The starting design is an antibody Fv, with paired heavy and light variable domains, set against the archaeal protein transcription factor E. The structures described here and every change in binding come from computation, not from measurement.

Target: MASHEEILADKAIFAYLHRMIGDEGIELIRRFPTDKEYSDEELAEVTKINLNSVRNTLYTLYEHRLAKYRRIKNNETGWLTYLWELELDNMYDSVSKDLEIILEKLRKRYKYESENAFYNCPNCGNTITFSDAMDSQFVCQECENKMVHFDNDLLVNALQKRIARIEENLGHV

Starting design: VH: EVKLVESGPELKKPGETVKISCKASGFTFTDYYINWVKQAPGKGLKWMGWIDTDTGELTYADDFKGRFAFSLETSASTAYLQINNLKNEDTATYFCARLIEPKRFSVYWGQGTTLTVSS VL: DIVMTQAPATLSVTPGDRVSLSCRASQSIRDYLYWYQQKSHESPRLLLKYATDLESGIPSRFSGSGSGSDFTLTINSVEPEDVGMYYCQNDLDEPATFGGGTKLEIK

The two are predicted to dock like this:
């Protein structure tokens, strides 16, 4: 299993984490002890990071499956304690999963934009497909102006570039 | 976007049963607890308890042990609050809310279900 | 159970006023306190977590202070849209009790 330092040394992983949790979040990961589970208060004390920053980082990491907790209830007082542990072994899976979701959405949008012709009402700004425009005889249903062909080449090209970049990062190229 | 949509208003008589639904969308349902909160007319918020959507583990506040039941339909991303043997004091708006585990504060709330129990 | 007491019950103010709402716990809850706003006919809205941490998207005129058993929500310059109920909530233990609320209204 890769150490925290080895994971943070990967430029792509670091950029991903930095965007997610910021500079203080990166320092939380770097300073996070591995000898036991820690409460948020203990982590703030040992890492010297502001307690609320620690809390926000932990919740963000949890939502991305990069941290986990165990809940302990004191039976005498009823107090709840949450003990945290990093789960960075899931990092590459988490990054790949997020990128695959984005890629699928972009591919759907690209297919829709590239496989359809579009028509726009210059007055209202409504944009519809060729098929829908044919059904309305190329007349805007709101203002009755003639619908004109809308050139979406810039959007299609932007989508294609973004898809290619993500595919390269995932190793699909 | 994260949404919780509760079932519509209910008008009931004492002794009847009601089942309020809370349908979630925009997030992985089994990653979060669902919290239930009661607000009687003109009164404040009262915590009822929570249910773990992954395991079914739950807690009821003491005042809500007995006649109240939380349940899940995970295939429909829906949590349920059932109230049996309805009483006039059950007249209230009932909110579901998504808890951010391990915290029990809630950012996302349902719109509330108004229940009126009247003879 | 930890009892949460809010004061005043009603607070009538003029737009632009600086106002403070009190929340007191029957025992120390350290910083495990949350503040909610509830406008008429709406669901509660989280304002602050851990007594002082402003939730994302909440205007900076809202702030919180206190720890232990005495907490304050401050609105630095009240705006008309701030009318509504304000609740504090304990999260140190179960049950996660709410305060009775403070009604904020415009004179």
């Amino acid at each position: 299993m890769a150490s925290h330092e080895e994971i943070l040394a990967d430029k792509a992983i670091f950029a991903y984490l930095h965007r997610m949790i910021g500079d203080e979040g990166i320092e939380l990961i770097r300073r996070f002890p591995t000898d036991k589970e820690y409460s948020d208060e203990e982590l703030a004390e040992v890492t010297k990071i502001n307690l609320n920053s620690v809390r926000n980082t932990l919740y963000t990491l949890y939502e991305h499956r990069l941290a986990k907790y165990r809940r302990i209830k004191n039976n005498e007082t009823g107090w709840l304690t949450y003990l945290w542990e990093l789960e960075l072994d899931n990092m590459y899976d988490s990054v790949s999963k997020d990128l695959e979701i984005i890629l699928e959405k972009l591919r759907k949008r690209y297919k829709y934009e590239s496989e359809n012709a579009f028509y726009n009402c210059p007055n209202c700004g409504n944009t519809i497909t060729f098929s829908d425009a044919m059904d309305s005889q190329f007349v805007c249903q709101e203002c009755e102006n003639k619908m004109v062909h809308f050139d979406n080449d810039l959007l299609v090209n932007a989508l294609q570039k973004r898809i290619a970049r993500i595919e390269e990062n995932l190793g699909h190229v | 976007e994260v949404k919780l949509v509760e079932s519509g208003p209910e008008l009931k008589k004492p002794g009847e049963t009601v089942k309020i639904s809370c349908k979630a969308s925009g997030f992985t349902f089994t990653d979060y607890y669902i919290n239930w909160v009661k607000q009687a007319p003109g009164k404040g918020l009262k915590w009822m308890g929570w249910i773990d959507t992954d395991t079914g583990e739950l807690t009821y506040a003491d005042d809500f042990k007995g006649r109240f039941a939380f349940s899940l339909e995970t295939s429909a991303s829906t949590a349920y609050l059932q109230i049996n043997n309805l009483k006039n004091e059950d007249t209230a708006t009932y909110f579901c809310a998504r808890l951010i585990e391990p915290k029990r504060f809630s950012v996302y709330w349902g719109q509330g279900t108004t229940l009126t129990v009247s003879s | 159970d930890i009892v949460m007491t809010q004061a005043p019950a009603t607070l009538s103010v003029t737009p632009g006023d600086r106002v403070s709402l009190s929340c007191r716990a029957s025992q120390s809850i350290r910083d495990y306190l949350y503040w909610y706003q509830q406008k008429s006919h709406e669901s509660p809205r989280l304002l602050l977590k851990y007594a002082t941490d402003l939730e994302s998207g909440i205007p900076s005129r809202f702030s919180g202070s206190g720890s232990g058993s005495d907490f304050t929500l401050t609105i630095n310059s009240v705006e008309p849209e701030d009318v509504g109920m304000y609740y504090c909530q304990n999260d140190l233990d179960e049950p996660a009790t709410f305060g009775g609320g403070t009604k904020l209204e415009i004179k």

Binder residues carry the prefix H: or L: for the heavy or light chain, and target residues carry none. Numbering runs sequentially along each chain and follows no antibody scheme.

CDR-H3 sits at the centre of the interface. H:P102 nestles among Y59, on a target helix, and Y69, Y82 and W84, on the strands, and its backbone hydrogen-bonds to Y82. H:F105 and L:Y50 also lean on Y59, while CDR-L3 lies along G78, W79 and L80. Salt bridges surround this core, joining H:D31 to R65, H:E57 to R71, L:R30 to E41, L:D31 to R55 and L:E94 to K73. Each trial edits the template, the best design so far, and is judged against it.

## Trial 1

With H:P102->V + L:D91->E + L:L92->F, predicted binding suffers badly. The variant cannot be placed reliably on the target, so its new contacts are unknown. The edits alter both the proline in the aromatic cluster and the CDR-L3 leucine that rests on W79 and shares a backbone hydrogen bond with L80. L:D91 has no lasting contact. The loss cannot be assigned to any one edit.

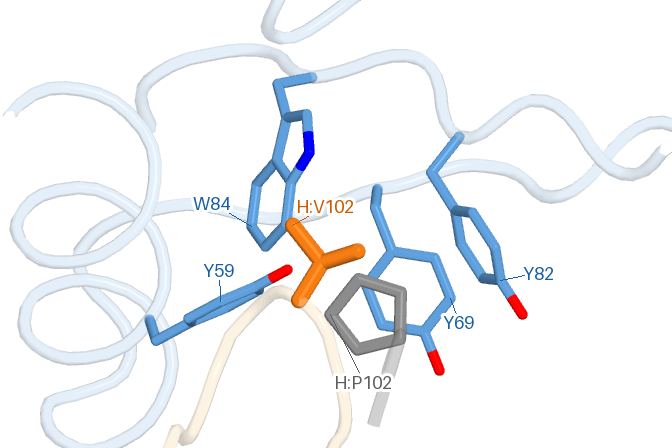
H:P102->V, overlaid on the template's pose near Y59, Y69, Y82 and W84, with the old side chain gray, the new one orange and target residues blue. Throughout, dashed lines are the polar contacts of just the one model drawn; a bond that most other predictions lack is treated as absent in the text.

## Trial 2

Grafting H:P102->V + L:L92->F onto the template is predicted to loosen its grip greatly. Again no dependable pose emerges. The loss therefore does not require the edit at L:91, although it remains open whether valine, phenylalanine or their combination troubles this template.

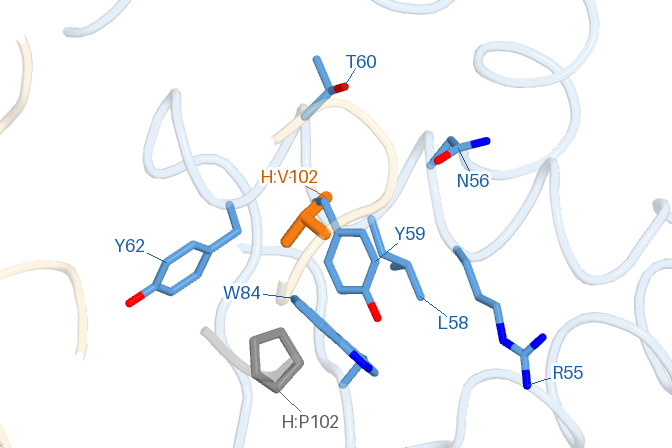
H:P102->V, overlaid on the template's pose, with neighbours including Y59, Y62 and W84.

## Trial 3

The H:P102->V + H:R104->D + L:R30->S variant has a far looser modelled hold on the target. Its placement is uncertain. Besides replacing the proline, it reverses the charge of H:R104, which only grazes L80 and Y82, and removes the CDR-L1 arginine that pairs with E41. Serine cannot form that salt bridge, but the cost of losing it is not isolated.

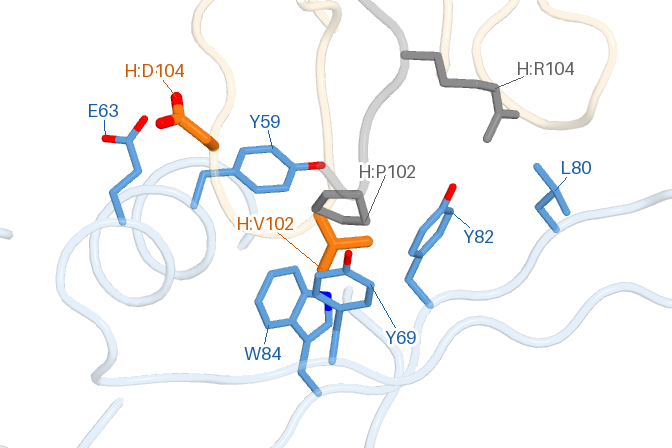
H:P102->V and H:R104->D, overlaid on the template's pose near Y59, Y69, L80, Y82 and W84.

## Trial 4

Carrying H:R104->G + L:Y32->W, the design is predicted to be a much weaker binder. Both original residues are marginal contacts, with L:Y32 just reaching D40, E41 and R55, and the variant has no reliable pose to explain the drop. Glycine might make CDR-H3 too flexible, or tryptophan might crowd its surroundings. The starting design remains the template.

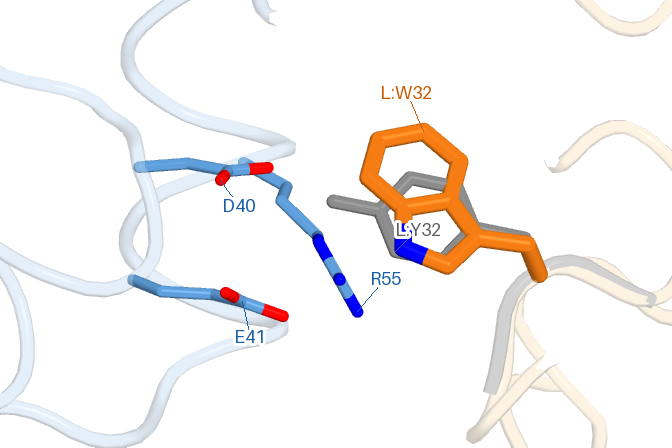
L:Y32->W, overlaid on the template's pose beside D40, E41 and R55.

## Trial 5

Variant H:I100->L + H:K103->H + L:D93->G is computed to be affinity-enhancing. Where isoleucine made no stable contact, H:L100 lies against Y59, Y62 and E63. H:H103 settles onto Y59, which lysine only brushed, and H:E101 gains packing and hydrogen bonds with Y82. Against this, L:G93 gives up most of the aspartate's contact with G78 and W79, and H:W50 leaves R71.

Leucine branches farther from the backbone than isoleucine, and histidine offers a flat ring to a tyrosine. A closer fit of CDR-H3 to the helix is thus a plausible source of the gain. All three edits enter the template.

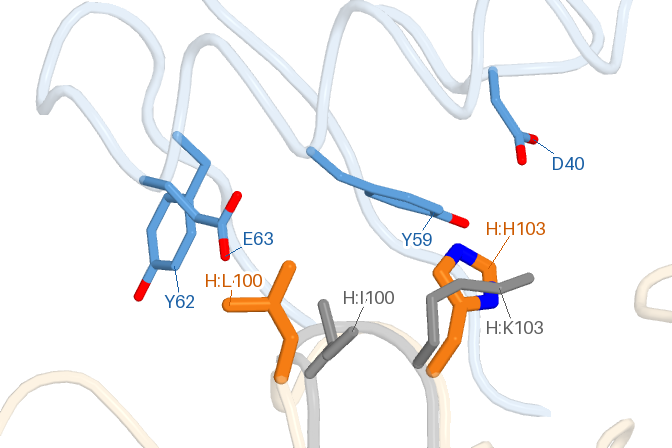
H:K103->H and H:I100->L, shown with D40, Y59, Y62 and E63.

## Trial 6

The predicted effect of H:P102->V + L:Y50->F on binding is an improvement. Valine takes over the proline's contacts with Y59, Y69, Y82 and W84, as befits a compact nonpolar side chain among aromatic rings. In CDR-L2, L:F50 still lies on R55 and Y59 but lacks the hydroxyl that bonded to Y59. H:E101 also loses a hydrogen bond to Y82.

The contacts show no obvious source for the gain. They do show that the valine present in trials 1 to 3 can fit, perhaps because its neighbours in the loop have since changed. Both edits are kept.

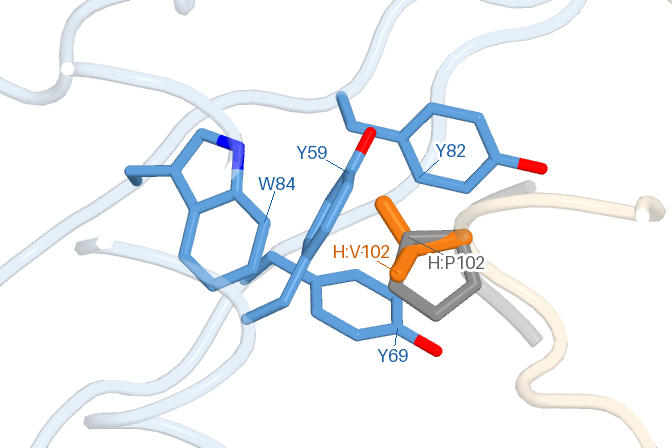
H:P102->V among Y59, Y69, Y82 and W84.

## Trial 7

With L:D31->N + L:Y32->H, modelled binding falls sharply. The salt bridge from L:D31 to R55 becomes a hydrogen bond from neutral asparagine, and histidine makes only glancing contact with R55. Nearby, L:D53 switches its hydrogen bond from N56 to N52, and H:F105 slips off Y59. Losing the charged partner of R55 is a likely cause, though the histidine may contribute. The template stands.

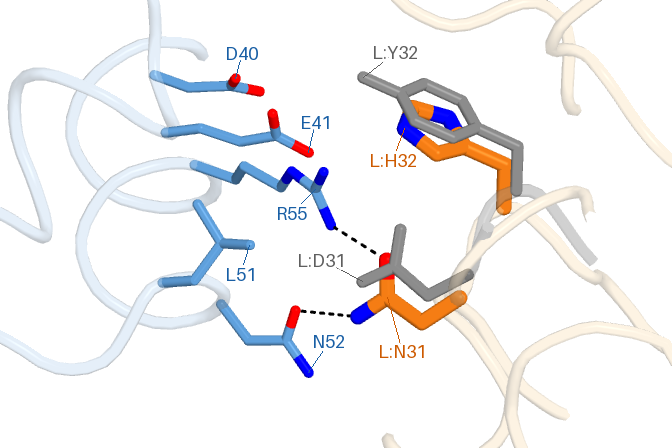
L:D31->N and L:Y32->H, shown with D40, E41, N52 and R55.

## Trial 8

Grafting L:Y32->F + L:G93->Y + L:E94->Y onto the template greatly loosens its predicted grip. No trustworthy pose results. In the template, L:G93 sits just at the edge of G78 and L:E94 forms a salt bridge with K73. The tyrosines remove that charge and add considerable bulk to CDR-L3, either of which could matter. The part played by the lost hydroxyl at L:32 is unknown.

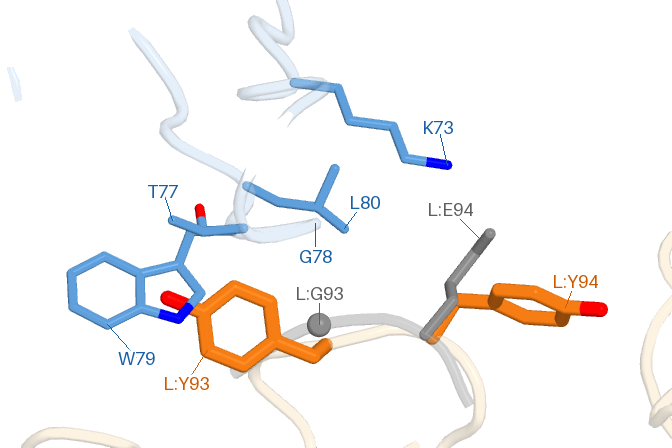
L:E94->Y and L:G93->Y, overlaid on the template's pose near K73, G78, W79 and L80.

## Trial 9

Judged against the template, the L:Y32->K + L:D91->E + L:L92->F variant has a firmer computed hold. L:F92 presents an aromatic ring to W79, although the leucine's backbone bond to L80 is gone. L:E91, like the aspartate before it, makes no lasting contact. L:K32 comes close to R55, a normally unfavourable pairing of like charges.

Elsewhere, H:E101 and H:R104 gain hydrogen bonds to Y82, and H:R104 approaches the similarly charged R71. H:E101 stops packing against R71, and L:R30 loses its bridge to E41. The bonds to Y82 and the ring on W79 may outweigh these costs. All three edits are carried forward, including two that belonged to the much weaker variant of trial 1.

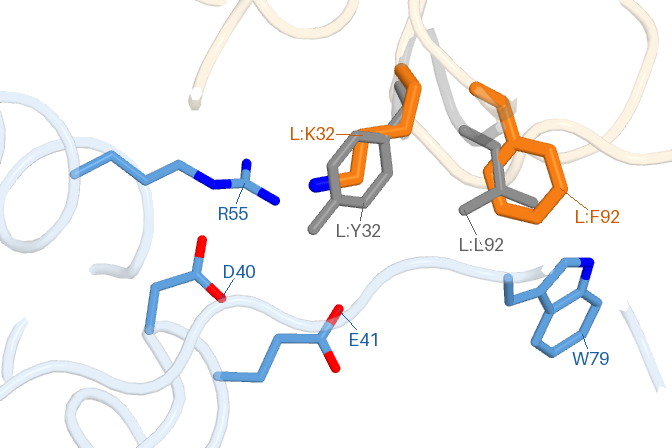
L:L92->F and L:Y32->K, shown with D40, E41, R55 and W79.

## Trial 10

Carrying H:T28->V + H:L100->I + L:F92->E, the design is expected to bind far more weakly. It has no well-defined pose. H:T28 is only a fringe contact of R65, but H:L100 rests on Y62 and E63, and L:F92 on W79. Isoleucine did not engage that helix in the starting design, and charged glutamate is a poor cover for a tryptophan ring, so both nonpolar contacts may be compromised.

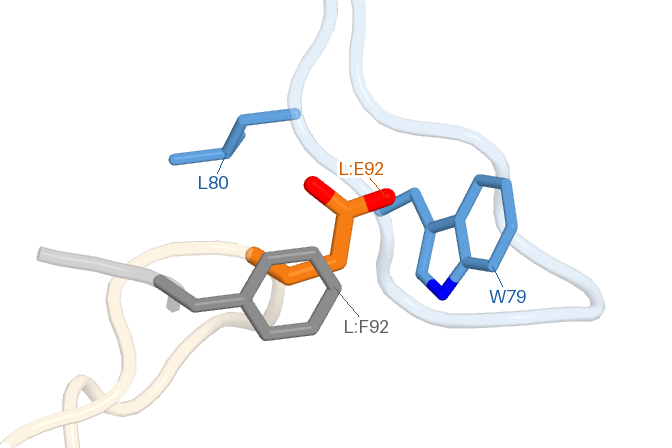
L:F92->E, shown with W79 and L80.

## Trial 11

Variant L:R30->K + L:P95->S + L:A96->P is predicted to be roughly affinity-preserving. L:R30, which now lies on W79, gives way to a lysine with no persistent contact. However, L:K32 picks up W79 and H:E101 gains contact with Y69, which may compensate. L:95 and L:96 make no steady contact before or after editing. The template is unchanged.

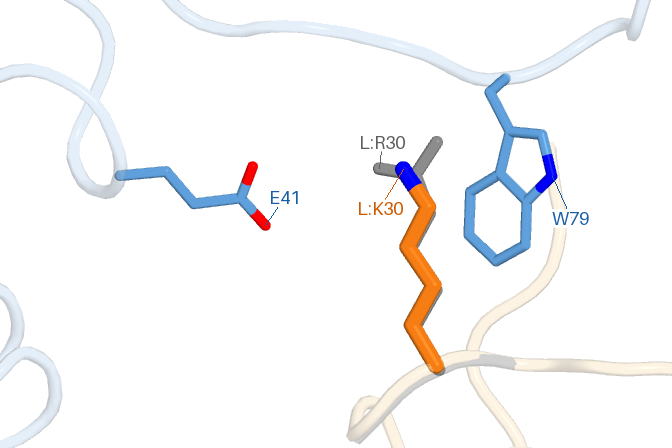
L:R30->K, shown with E41 and W79.

## Trial 12

The computed effect of H:V102->M + L:D31->N + L:F50->Q on binding is a large reduction. The variant cannot be positioned with confidence, and every edit alters an established contact. Methionine may be too long for the aromatic cluster that accepts proline and valine. Asparagine again removes the charge facing R55, and glutamine takes away the ring that covers R55 and Y59. Their separate shares cannot be told apart.

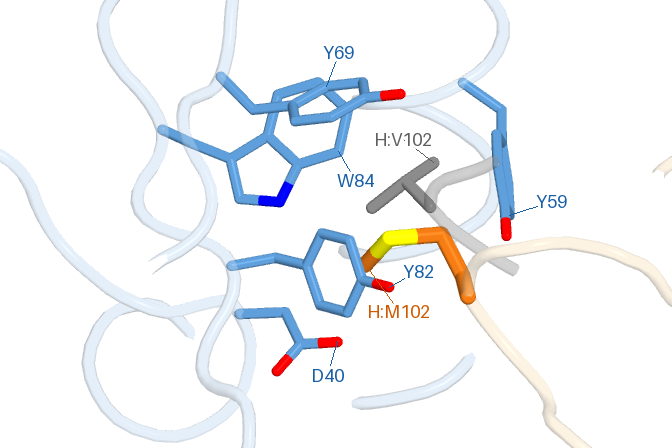
H:V102->M, shown with Y59, Y69, Y82 and W84.

## Trial 13

With H:L99->Q + L:R30->K + L:A96->P, predicted binding is essentially unaffected. This time L:K30 keeps the arginine's contact with W79, while H:99 and L:96 remain uninvolved with the target. H:L100 regains Y59, and H:R104 loses both its bond to Y82 and its unfavourable approach to R71. These shifts appear to balance, and the edits are not kept.

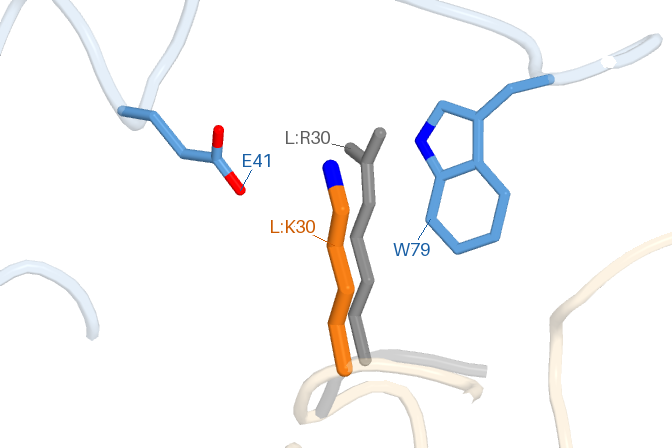
L:R30->K beside E41 and W79.

## Trial 14

Grafting L:K32->Q + L:K49->N onto the template is predicted to weaken its grip severely. Glutamine should relieve the repulsion between L:K32 and R55, yet the variant has no reliable pose. L:K49, a framework residue, hydrogen-bonds to N56 in the template, and the shorter asparagine may not reach that far. L:K32 may also be more useful than its charge suggests.

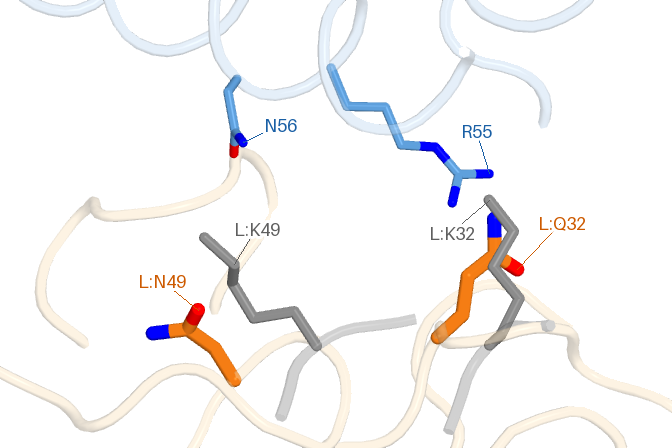
L:K32->Q and L:K49->N, shown with R55 and N56.

## Trial 15

The L:S28->D + L:R30->K + L:P95->S variant has a firmer predicted hold than the template. L:D28 just reaches W79, which serine did not. L:K30 maintains contact with that ring and L:K32 joins it, probably through the nonpolar stems of the lysines. L:S95 makes no lasting contact. H:L100 gains Y59, H:E101 gains Y69, and H:R104 moves clear of R71.

The variant differs from that of trial 11 only in having L:D28 and retaining L:A96, so one or both of these presumably tips the balance. All three edits are kept.

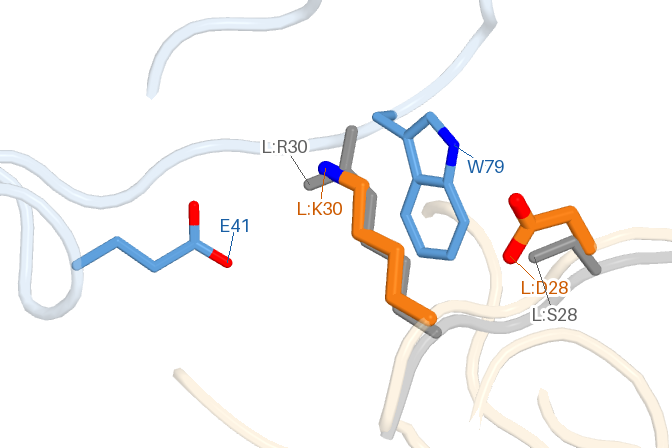
L:R30->K and L:S28->D, shown with E41 and W79.

## What the target wants

The design from trial 15 is the best overall, with a confidently modelled interface and far better predicted binding than the start.

Final design: VH: EVKLVESGPELKKPGETVKISCKASGFTFTDYYINWVKQAPGKGLKWMGWIDTDTGELTYADDFKGRFAFSLETSASTAYLQINNLKNEDTATYFCARLLEVHRFSVYWGQGTTLTVSS VL: DIVMTQAPATLSVTPGDRVSLSCRASQDIKDKLYWYQQKSHESPRLLLKFATDLESGIPSRFSGSGSGSDFTLTINSVEPEDVGMYYCQNEFGESATFGGGTKLEIK

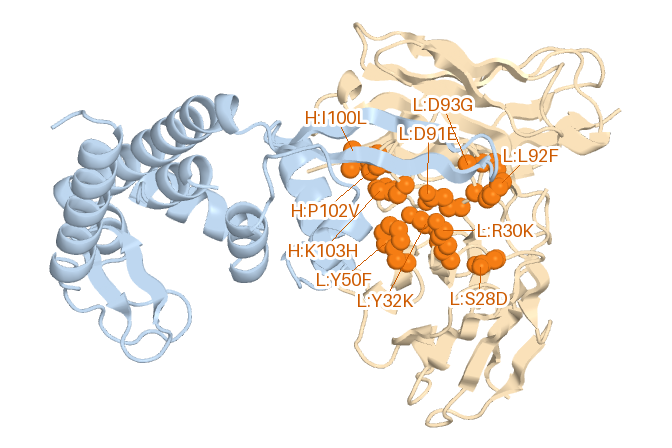
The final complex, with the target pale blue, the binder pale orange and side chains that differ from the start as orange spheres.

The predictions favour a close fit to the target's aromatic residues. They place a compact nonpolar side chain, here valine, at H:102 among Y59, Y69, Y82 and W84. Leucine at H:100 covers Y59, Y62 and E63, and rings at H:103 and L:50 lie on Y59, with no need for a hydroxyl at L:50. W79 forms a second patch, met by phenylalanine at L:92 and lysines at L:30 and L:32.

Around this core, the predictions favour complementary charge and hydrogen bonding. L:D31 pairs with R55, H:D31 with R65, H:E101 and L:E94 with R71, and H:R98 with E63. H:E101 and H:R104 hydrogen-bond to Y82, and L:D53 to N56. Several of these residues are never edited, so their importance is inferred from the structure alone.

The predictions argue against neutralizing L:D31, and more tentatively against a long side chain at H:102, an acid at L:92, bulky rings at L:93 and L:94, and the replacement of H:R104 or L:K49. Each warning comes from variants with several edits, and context matters: H:V102 and L:F92 both appear in some of the weakest predicted binders as well as in the strongest.